The surface covered by this nanobody lay across helices, strands and loops of an addiction module toxin from the Patescibacteria group. It offered a helix bearing positive charges, a loop rich in aromatic rings and a spread of hydrophobic side chains. Every structure and every change in binding described here was computed, not measured.

Target sequence: MYSIIRTKAFERSYKRLKQSGMKEQVIDSLKNVIDTLASGKTLASNHRDHKLTGYFSEYRECHVRPNLLLVYQIDHGNLILILVDIGSHPYLFG

Starting nanobody: EVQLLESGGGLVQPGGSLRLSCAASGRISIFGSMAWFRQAPGKERELVSEIYLLGRTDYADSVKGRFTISRDNSKNTLYLQMNSLKPEDTAVYYCNAVRQGLDDDYDYWGQGTLVTVSS

Here is the predicted structure of the unmutated complex.
């Protein structure tokens, strides 16, 4: 199992989503995604997991839901999963 | 070790504008967030604006609509465009960068640049 680091940005974004009424099915989907990544496994294709491009190519994004992205970094050598941020594409990149 | 150096402060009349810069000595892509803080005489240091790794921004209510945080990743530089300045904006402005770690986050701070808004 990988150690999980939750950045300040992730914690604030997650709290905002929870306060706006995040449904249990979304919470469960997020938990399953995080658990899969923390076990060192690849995500199913429906999550469209991929590396970000350009300056941020050391980070990855995946779709917890079609319009809800998880941005993360994973260090397989040190067994560390970093949760960088969560939200819609306009929220994260805007 | 990354060092942060602020510039662009000075004396400006109410209603005026200034652009602050914070040059980093290394790549800013290692930071989960960068921010501007300010400290007026006799007051606690307060968050002015923050920009996250992926570009999302936040602003203190007192500066929304007047200040714009931005960065240039190719120049490893953070900016704060300050418009419609008020005497209440008078403070030393500090650049902050946060690197996430296993146990604790690590903060890097510049030495500050003074902004004085006075007639």
């Amino acid at each position: 199992m990988y150690s999980i680091i939750r950045t300040k940005a992730f914690e604030r974004s997650y709290k905002r989503l929870k306060q706006s009424g995040m449904k249990e099915q979304v919470i469960d989907s997020l938990k399953n995604v995080i658990d899969t990544l923390a076990s060192g496994k690849t995500l199913a294709s429906n999550h469209r997991d991929h590396k970000l491009t350009g300056y941020f190519s050391e980070y990855r994004e995946c779709h917890v839901r079609p319009n809800l992205l998880l941005v993360y970094q994973i260090d397989h050598g040190n067994l560390i999963l970093i949760l960088v941020d969560i939200g819609s594409h306009p929220y994260l990149f805007g | 070790e990354v060092q942060l150096l602020e510039s662009g402060g000075g004396l400006v009349q109410p209603g005026g504008s200034l652009r602050l810069s914070c040059a980093a000595s290394g790549r800013i892509s290692i930071f989960g967030s960068m921010a501007w803080f300010r400290q007026a005489p006799g007051k606690e240091r307060e968050l002015v604006s923050e920009i996250y790794l992926l570009g999302r921004t936040d602003y203190a209510d007192s500066v929304k609509g007047r200040f714009t945080i931005s960065r240039d990743n190719s120049k490893n530089t953070l900016y704060l465009q300050m418009n419609s300045l008020k005497p209440e904006d008078t403070a030393v402005y500090y650049c902050n960068a946060v690197r996430q770690g296993l146990d604790d986050d690590y903060d890097y701070w510049g030495q500050g640049t003074l902004v004085t808004v006075s007639s």

Numbering runs sequentially along each chain, without an antibody scheme. At the outset, the binder's first recognition loop, CDR1, met target Tyr55 and Tyr59. CDR2 spanned the target's charged helix and a hydrophobic patch around Leu92, while CDR3 reached target Ile5, Thr7 and Ile80. Each candidate was made from the best design so far, the incumbent, and compared with it.

## Candidate 1: position 54

With p.Leu54Arg in CDR2, predicted binding was much weaker. The leucine had nestled against target Val71, Leu92 and Phe93, whereas the arginine variant could not be placed reliably. A charged group was probably a poor match for such greasy neighbours.

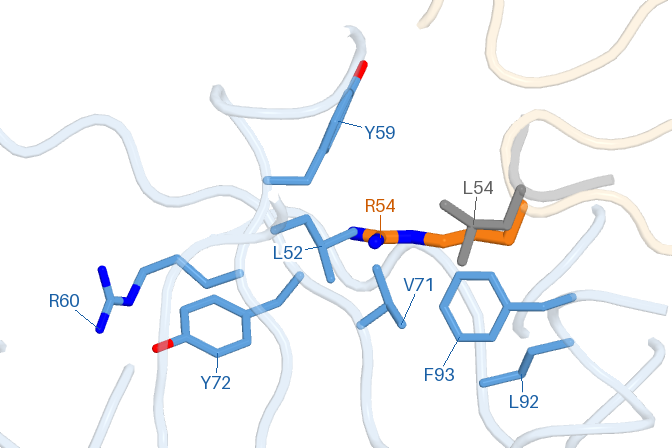
Substitution p.Leu54Arg overlaid on the incumbent's pose, with the old side chain gray, the new one orange and target residues, including Val71, Leu92 and Phe93, blue. Throughout, dashed lines are the polar contacts of just the one model drawn; some don't hold up in repeat predictions, and the text doesn't count them.

## Candidate 2: position 29

The CDR1 substitution p.Ser29Phe weakened the modelled interaction. The serine had rested against target Tyr55 and made backbone hydrogen bonds to Tyr55 and Tyr59. No dependable arrangement emerged with phenylalanine, whose ring may have been too bulky for so close an approach.

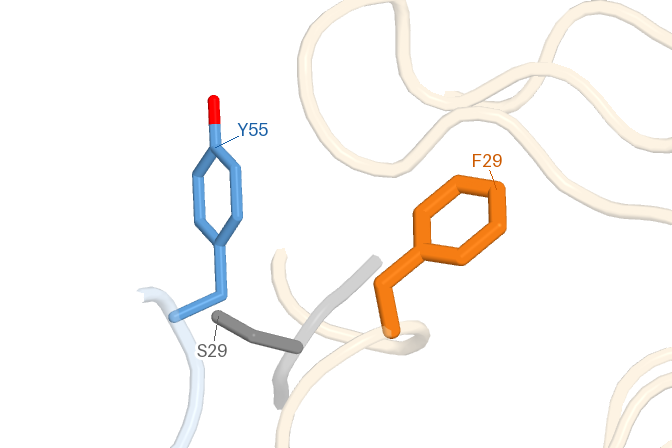
Substitution p.Ser29Phe beside target Tyr55.

## Candidate 3: position 28

Next door, p.Ile28Leu strengthened predicted binding, and this candidate became the incumbent. The position kept its backbone hydrogen bond to target Tyr55. Around it, binder Arg27 gained packing against Tyr55 and binder Ser29 against target Phe56, while framework Asn76 lost its hydrogen bond to Tyr55. Moving the side chain's branch away from the backbone perhaps let CDR1 settle more closely on these rings.

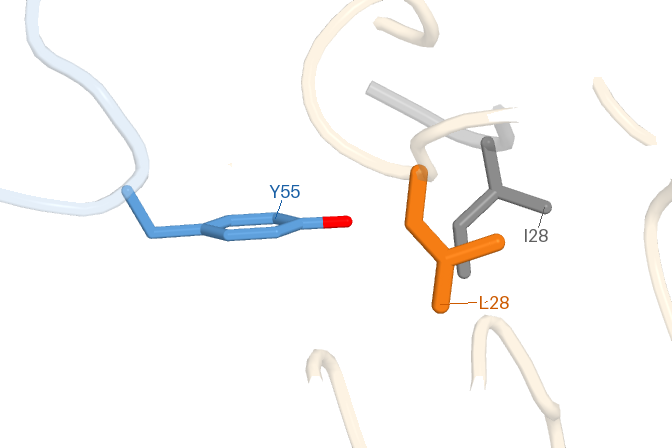
Substitution p.Ile28Leu next to target Tyr55.

## Candidate 4: position 52

The modelled interaction became far weaker with p.Tyr52Asn in CDR2. Tyrosine had both covered target Ala9 and hydrogen-bonded to Arg12 on the same helix. The variant's placement was uncertain, but asparagine plausibly lacked the reach and flat surface to do both jobs.

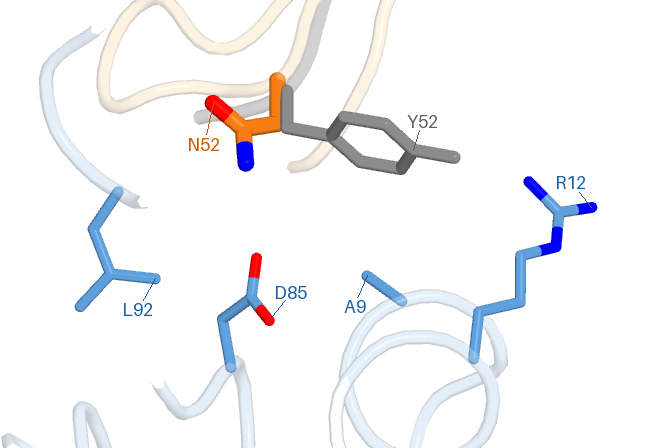
Substitution p.Tyr52Asn superimposed on the incumbent's pose, near target Ala9 and Arg12.

## Candidate 5: position 32

In CDR1, p.Gly32Ile made predicted binding much stronger and was carried forward. Glycine had made no lasting contact, but isoleucine lay against target Thr7. Elsewhere, binder Leu54 reached target Phe56, binder Asp105 formed a salt bridge with target Lys8, and binder Gln100 took over from Leu102 against target Ile5. The added hydrophobic side chain seemed to fill unused space, and may also have steadied the loop.

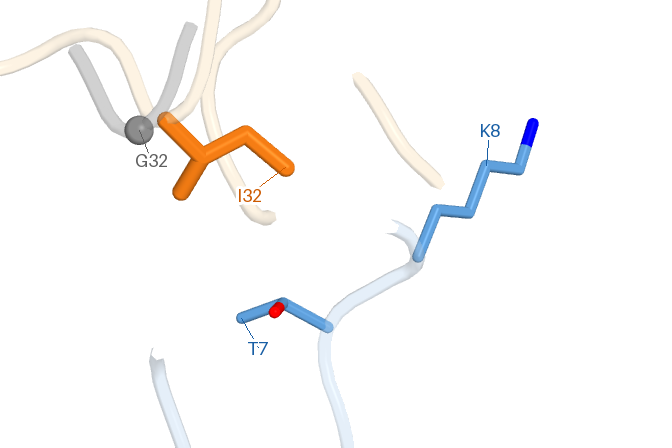
Substitution p.Gly32Ile with target Thr7 and Lys8.

## Candidate 6: position 52

Under p.Tyr52Pro, predicted binding weakened sharply. The ring that had met target Ala9 and the hydroxyl available to target Arg12 were gone, and no trustworthy complex resulted. Proline might have strained the backbone, but the similar result with asparagine suggested that losing tyrosine was itself costly.

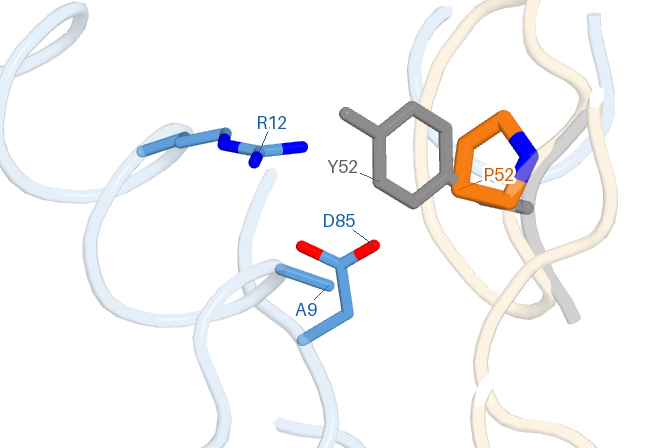
Substitution p.Tyr52Pro laid over the incumbent's pose, with target Ala9, Arg12 and Asp85.

## Candidate 7: position 102

The CDR3 substitution p.Leu102Val left predicted binding about the same, so the incumbent stayed. Leucine had leaned on target Ile80, and the shorter valine only grazed Ile5 and Ile80. Close packing here apparently contributed little.

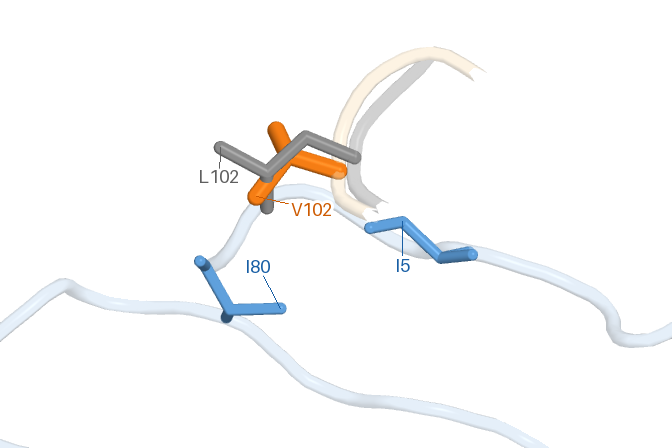
Substitution p.Leu102Val near target Ile5 and Ile80.

## Candidate 8: position 98

Also in CDR3, p.Val98Thr gave a stronger modelled interaction and a new incumbent. Valine had had no consistent partner. Threonine, similar in shape but carrying a hydroxyl, hydrogen-bonded to target Lys8 and packed against it.

That lysine also gained packing from binder Ile32 and a hydrogen bond from binder Ser33. Its salt bridge moved from binder Asp105 back to binder Glu50, its partner in the starting design. The hydroxyl probably helped complete a polar cradle for the lysine's charge.

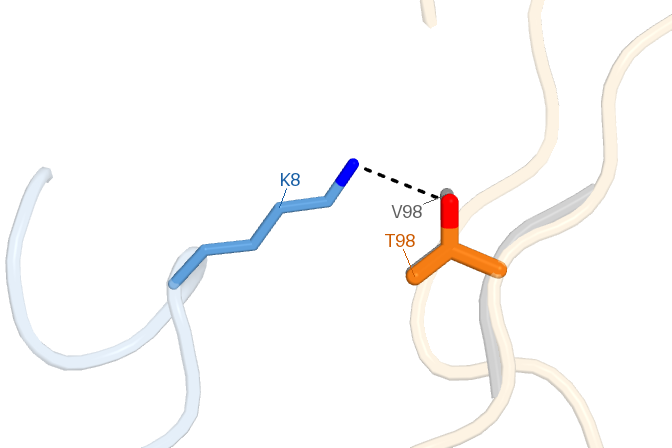
Substitution p.Val98Thr beside target Lys8.

## Candidate 9: position 32

Predicted binding was far weaker after p.Ile32Leu in CDR1. Isoleucine had touched target Thr7 and Lys8, but leucine kept only Thr7. The lysine lost its bonds to binder Ser33, Glu50 and Thr98 and paired with binder Asp105 again. Since these side chains are isomers, the likely cause was shape, with branching near the backbone helping to hold the lysine in place.

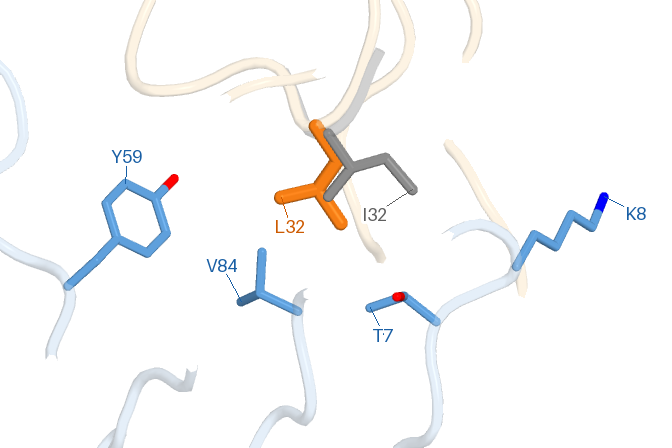
Substitution p.Ile32Leu among target Thr7, Lys8, Tyr59 and Val84.

## Candidate 10: position 56

In CDR2, p.Arg56Ser greatly weakened the modelled interaction. Although close to the like charge of target Arg16, the arginine had formed a salt bridge with target Asp85. It had also hydrogen-bonded to the target's Ser13, Tyr91 and Ala9 backbone, lain against Tyr91 and Leu92, and shared a backbone hydrogen bond with Leu92.

Serine offered only a hydrogen bond to target Arg12. That residue made new contacts with binder Tyr52, Thr57 and Asp58 but lost its polar links to binder Glu50 and Tyr52. The rearrangement evidently could not replace the long side chain's network.

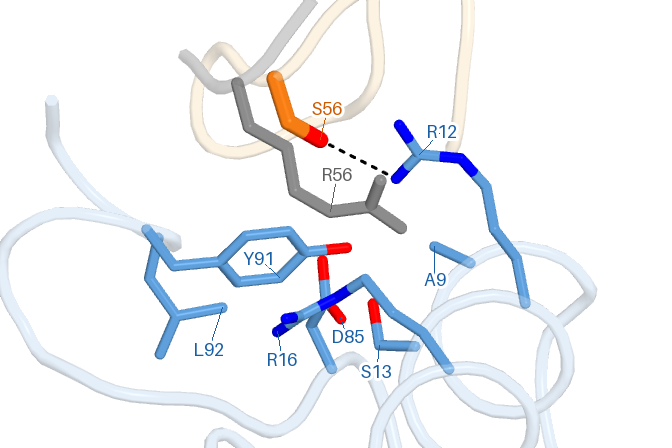
Substitution p.Arg56Ser with target Arg12, Ser13, Asp85, Tyr91 and Leu92.

## Candidate 11: position 56

With p.Arg56Trp, the modelled interaction got much weaker. Tryptophan offered bulk, but could reproduce neither arginine's salt bridge to target Asp85 nor its spread of hydrogen bonds, and the binder found no convincing position. Taken with serine, this suggested a need for reach, charge and hydrogen-bond donors together.

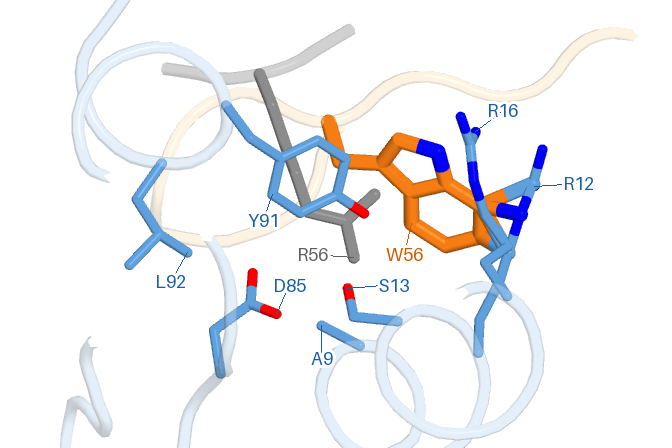
Substitution p.Arg56Trp amid target Ser13, Arg16, Asp85 and Tyr91.

## Candidate 12: position 54

Applied to the current incumbent, p.Leu54Arg made predicted binding weaker. This time the complex could be examined. Arginine kept leucine's contacts with target Leu92 and Phe93, lost Phe56 and Val71, and gained Leu52 and a salt bridge to Glu61. Farther away, target Tyr55 gained contacts, while target Lys8 parted from binder Ile32 and Ser33. The new charge pair apparently did not repay the lost hydrophobic fit and the disturbance at Lys8.

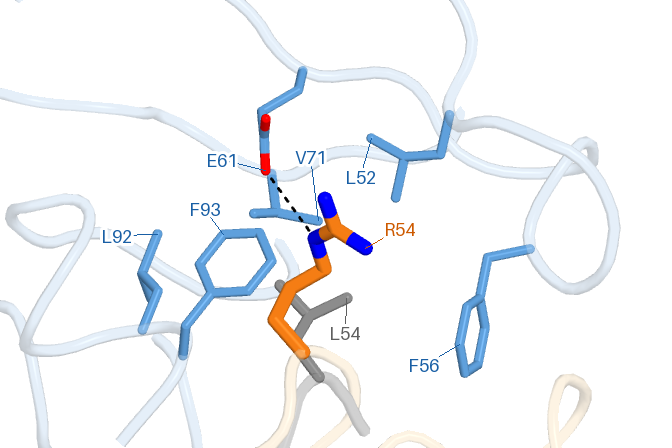
Substitution p.Leu54Arg among target Leu52, Phe56, Glu61, Val71, Leu92 and Phe93.

## Candidate 13: position 27

The CDR1 substitution p.Arg27Met led to weaker predicted binding. Methionine still lay against target Tyr55 but lacked arginine's hydrogen bond to that residue's backbone, and binder Ser29 lost a hydrogen bond to target Glu58. Arginine's polar tip thus seemed to help secure the loop.

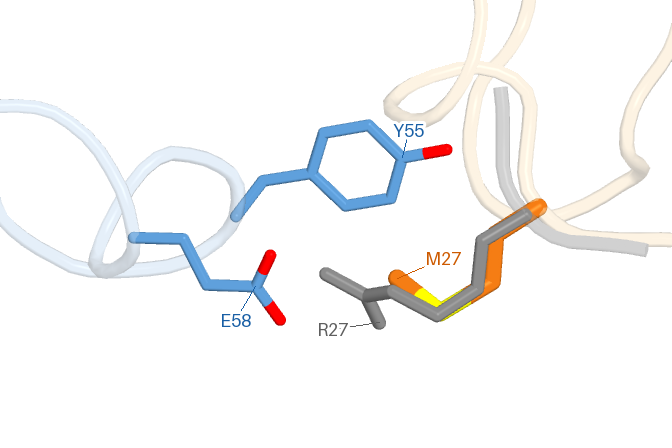
Substitution p.Arg27Met near target Tyr55 and Glu58.

## Candidate 14: position 33

When p.Ser33Trp was introduced into CDR1, the modelled interaction weakened. Serine had hydrogen-bonded to target Lys8, whereas tryptophan merely brushed target Arg12. The lysine left binder Ile32 and Glu50 for Asp105, and binder Arg56 lost its bond to the backbone of target Ala9. The large ring probably crowded the lysine's cradle.

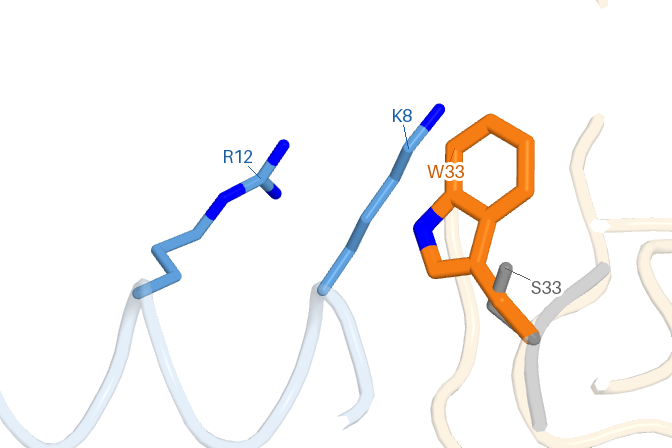
Substitution p.Ser33Trp with target Lys8 and Arg12.

## Candidate 15: position 102

Predicted binding was essentially unchanged by p.Leu102Ile, which was not retained. Isoleucine touched target Ile5 as well as leucine's partner, Ile80. Like valine, it suggested that this CDR3 position tolerated different aliphatic shapes.

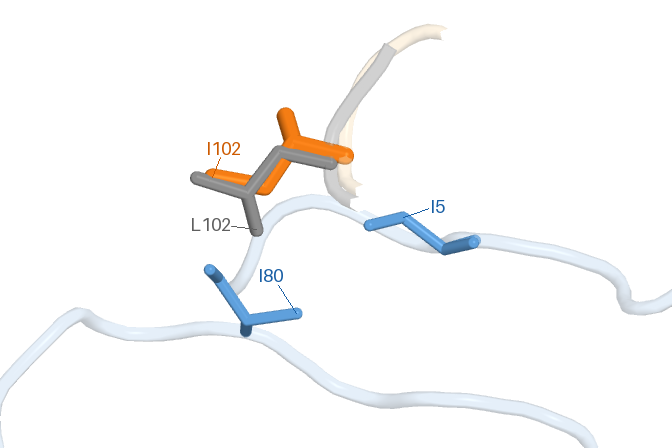
Substitution p.Leu102Ile beside target Ile5 and Ile80.

## Candidate 16: position 50

In CDR2, p.Glu50Asp produced a weaker modelled interaction. Glutamate had formed salt bridges with target Lys8 and Arg12, but aspartate held no stable contact. Binder Ile32 and Ser33 also let go of Lys8, and binder Arg56 lost its packing against target Leu92. The charge was the same, so the side chain, shorter by a methylene group, presumably could not reach.

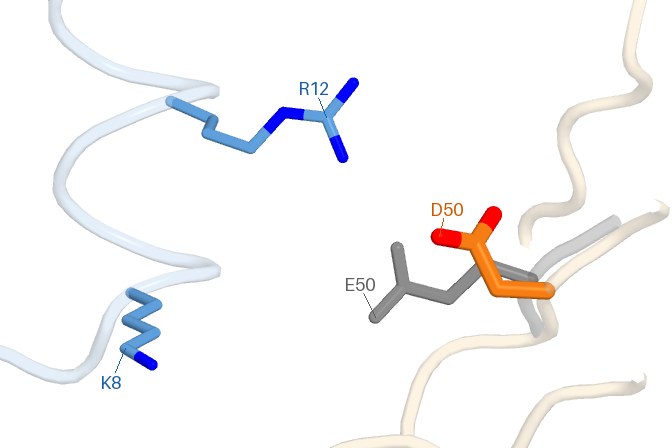
Substitution p.Glu50Asp near target Lys8 and Arg12.

## What the predictions favored

The best design was candidate 8, carrying p.Ile28Leu/p.Gly32Ile/p.Val98Thr. Its predicted binding was much stronger than that of the starting nanobody, and its interface was modelled with confidence.

Final sequence: EVQLLESGGGLVQPGGSLRLSCAASGRLSIFISMAWFRQAPGKERELVSEIYLLGRTDYADSVKGRFTISRDNSKNTLYLQMNSLKPEDTAVYYCNATRQGLDDDYDYWGQGTLVTVSS

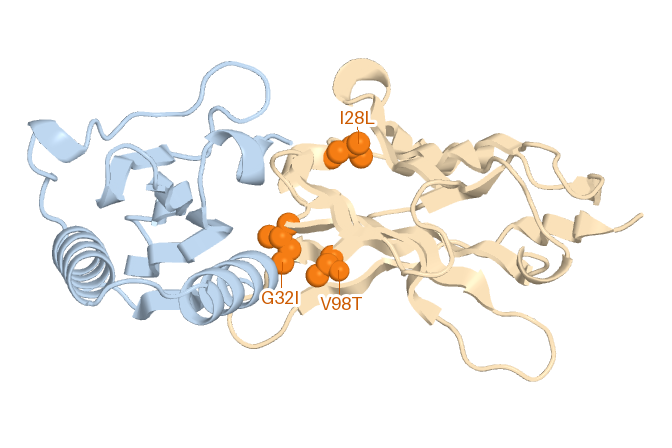
The whole final complex, with the target pale blue, the binder pale orange and the side chains of p.Ile28Leu/p.Gly32Ile/p.Val98Thr as orange spheres.

The predictions favored a binder that surrounded target Lys8 with isoleucine at position 32, small hydroxyl-bearing residues at 33 and 98, and a glutamate at 50 long enough to reach target Arg12 too. They also favored binder Tyr52 against that helix, binder Arg56 between target Ser13, Asp85 and Tyr91, and binder Leu54 in the hydrophobic patch. Along the target's Tyr55 loop, the preferred binder residues were Arg27, Leu28 and a compact Ser29, while position 102 accepted leucine, valine or isoleucine about equally.

They disfavored arginine at 54, bulky rings at 29 and 33, and removing the polar groups at 27, 52 and 56. Even conservative substitutions needed care, because moving a branch at 32 or shortening the acid at 50 was enough to weaken predicted binding.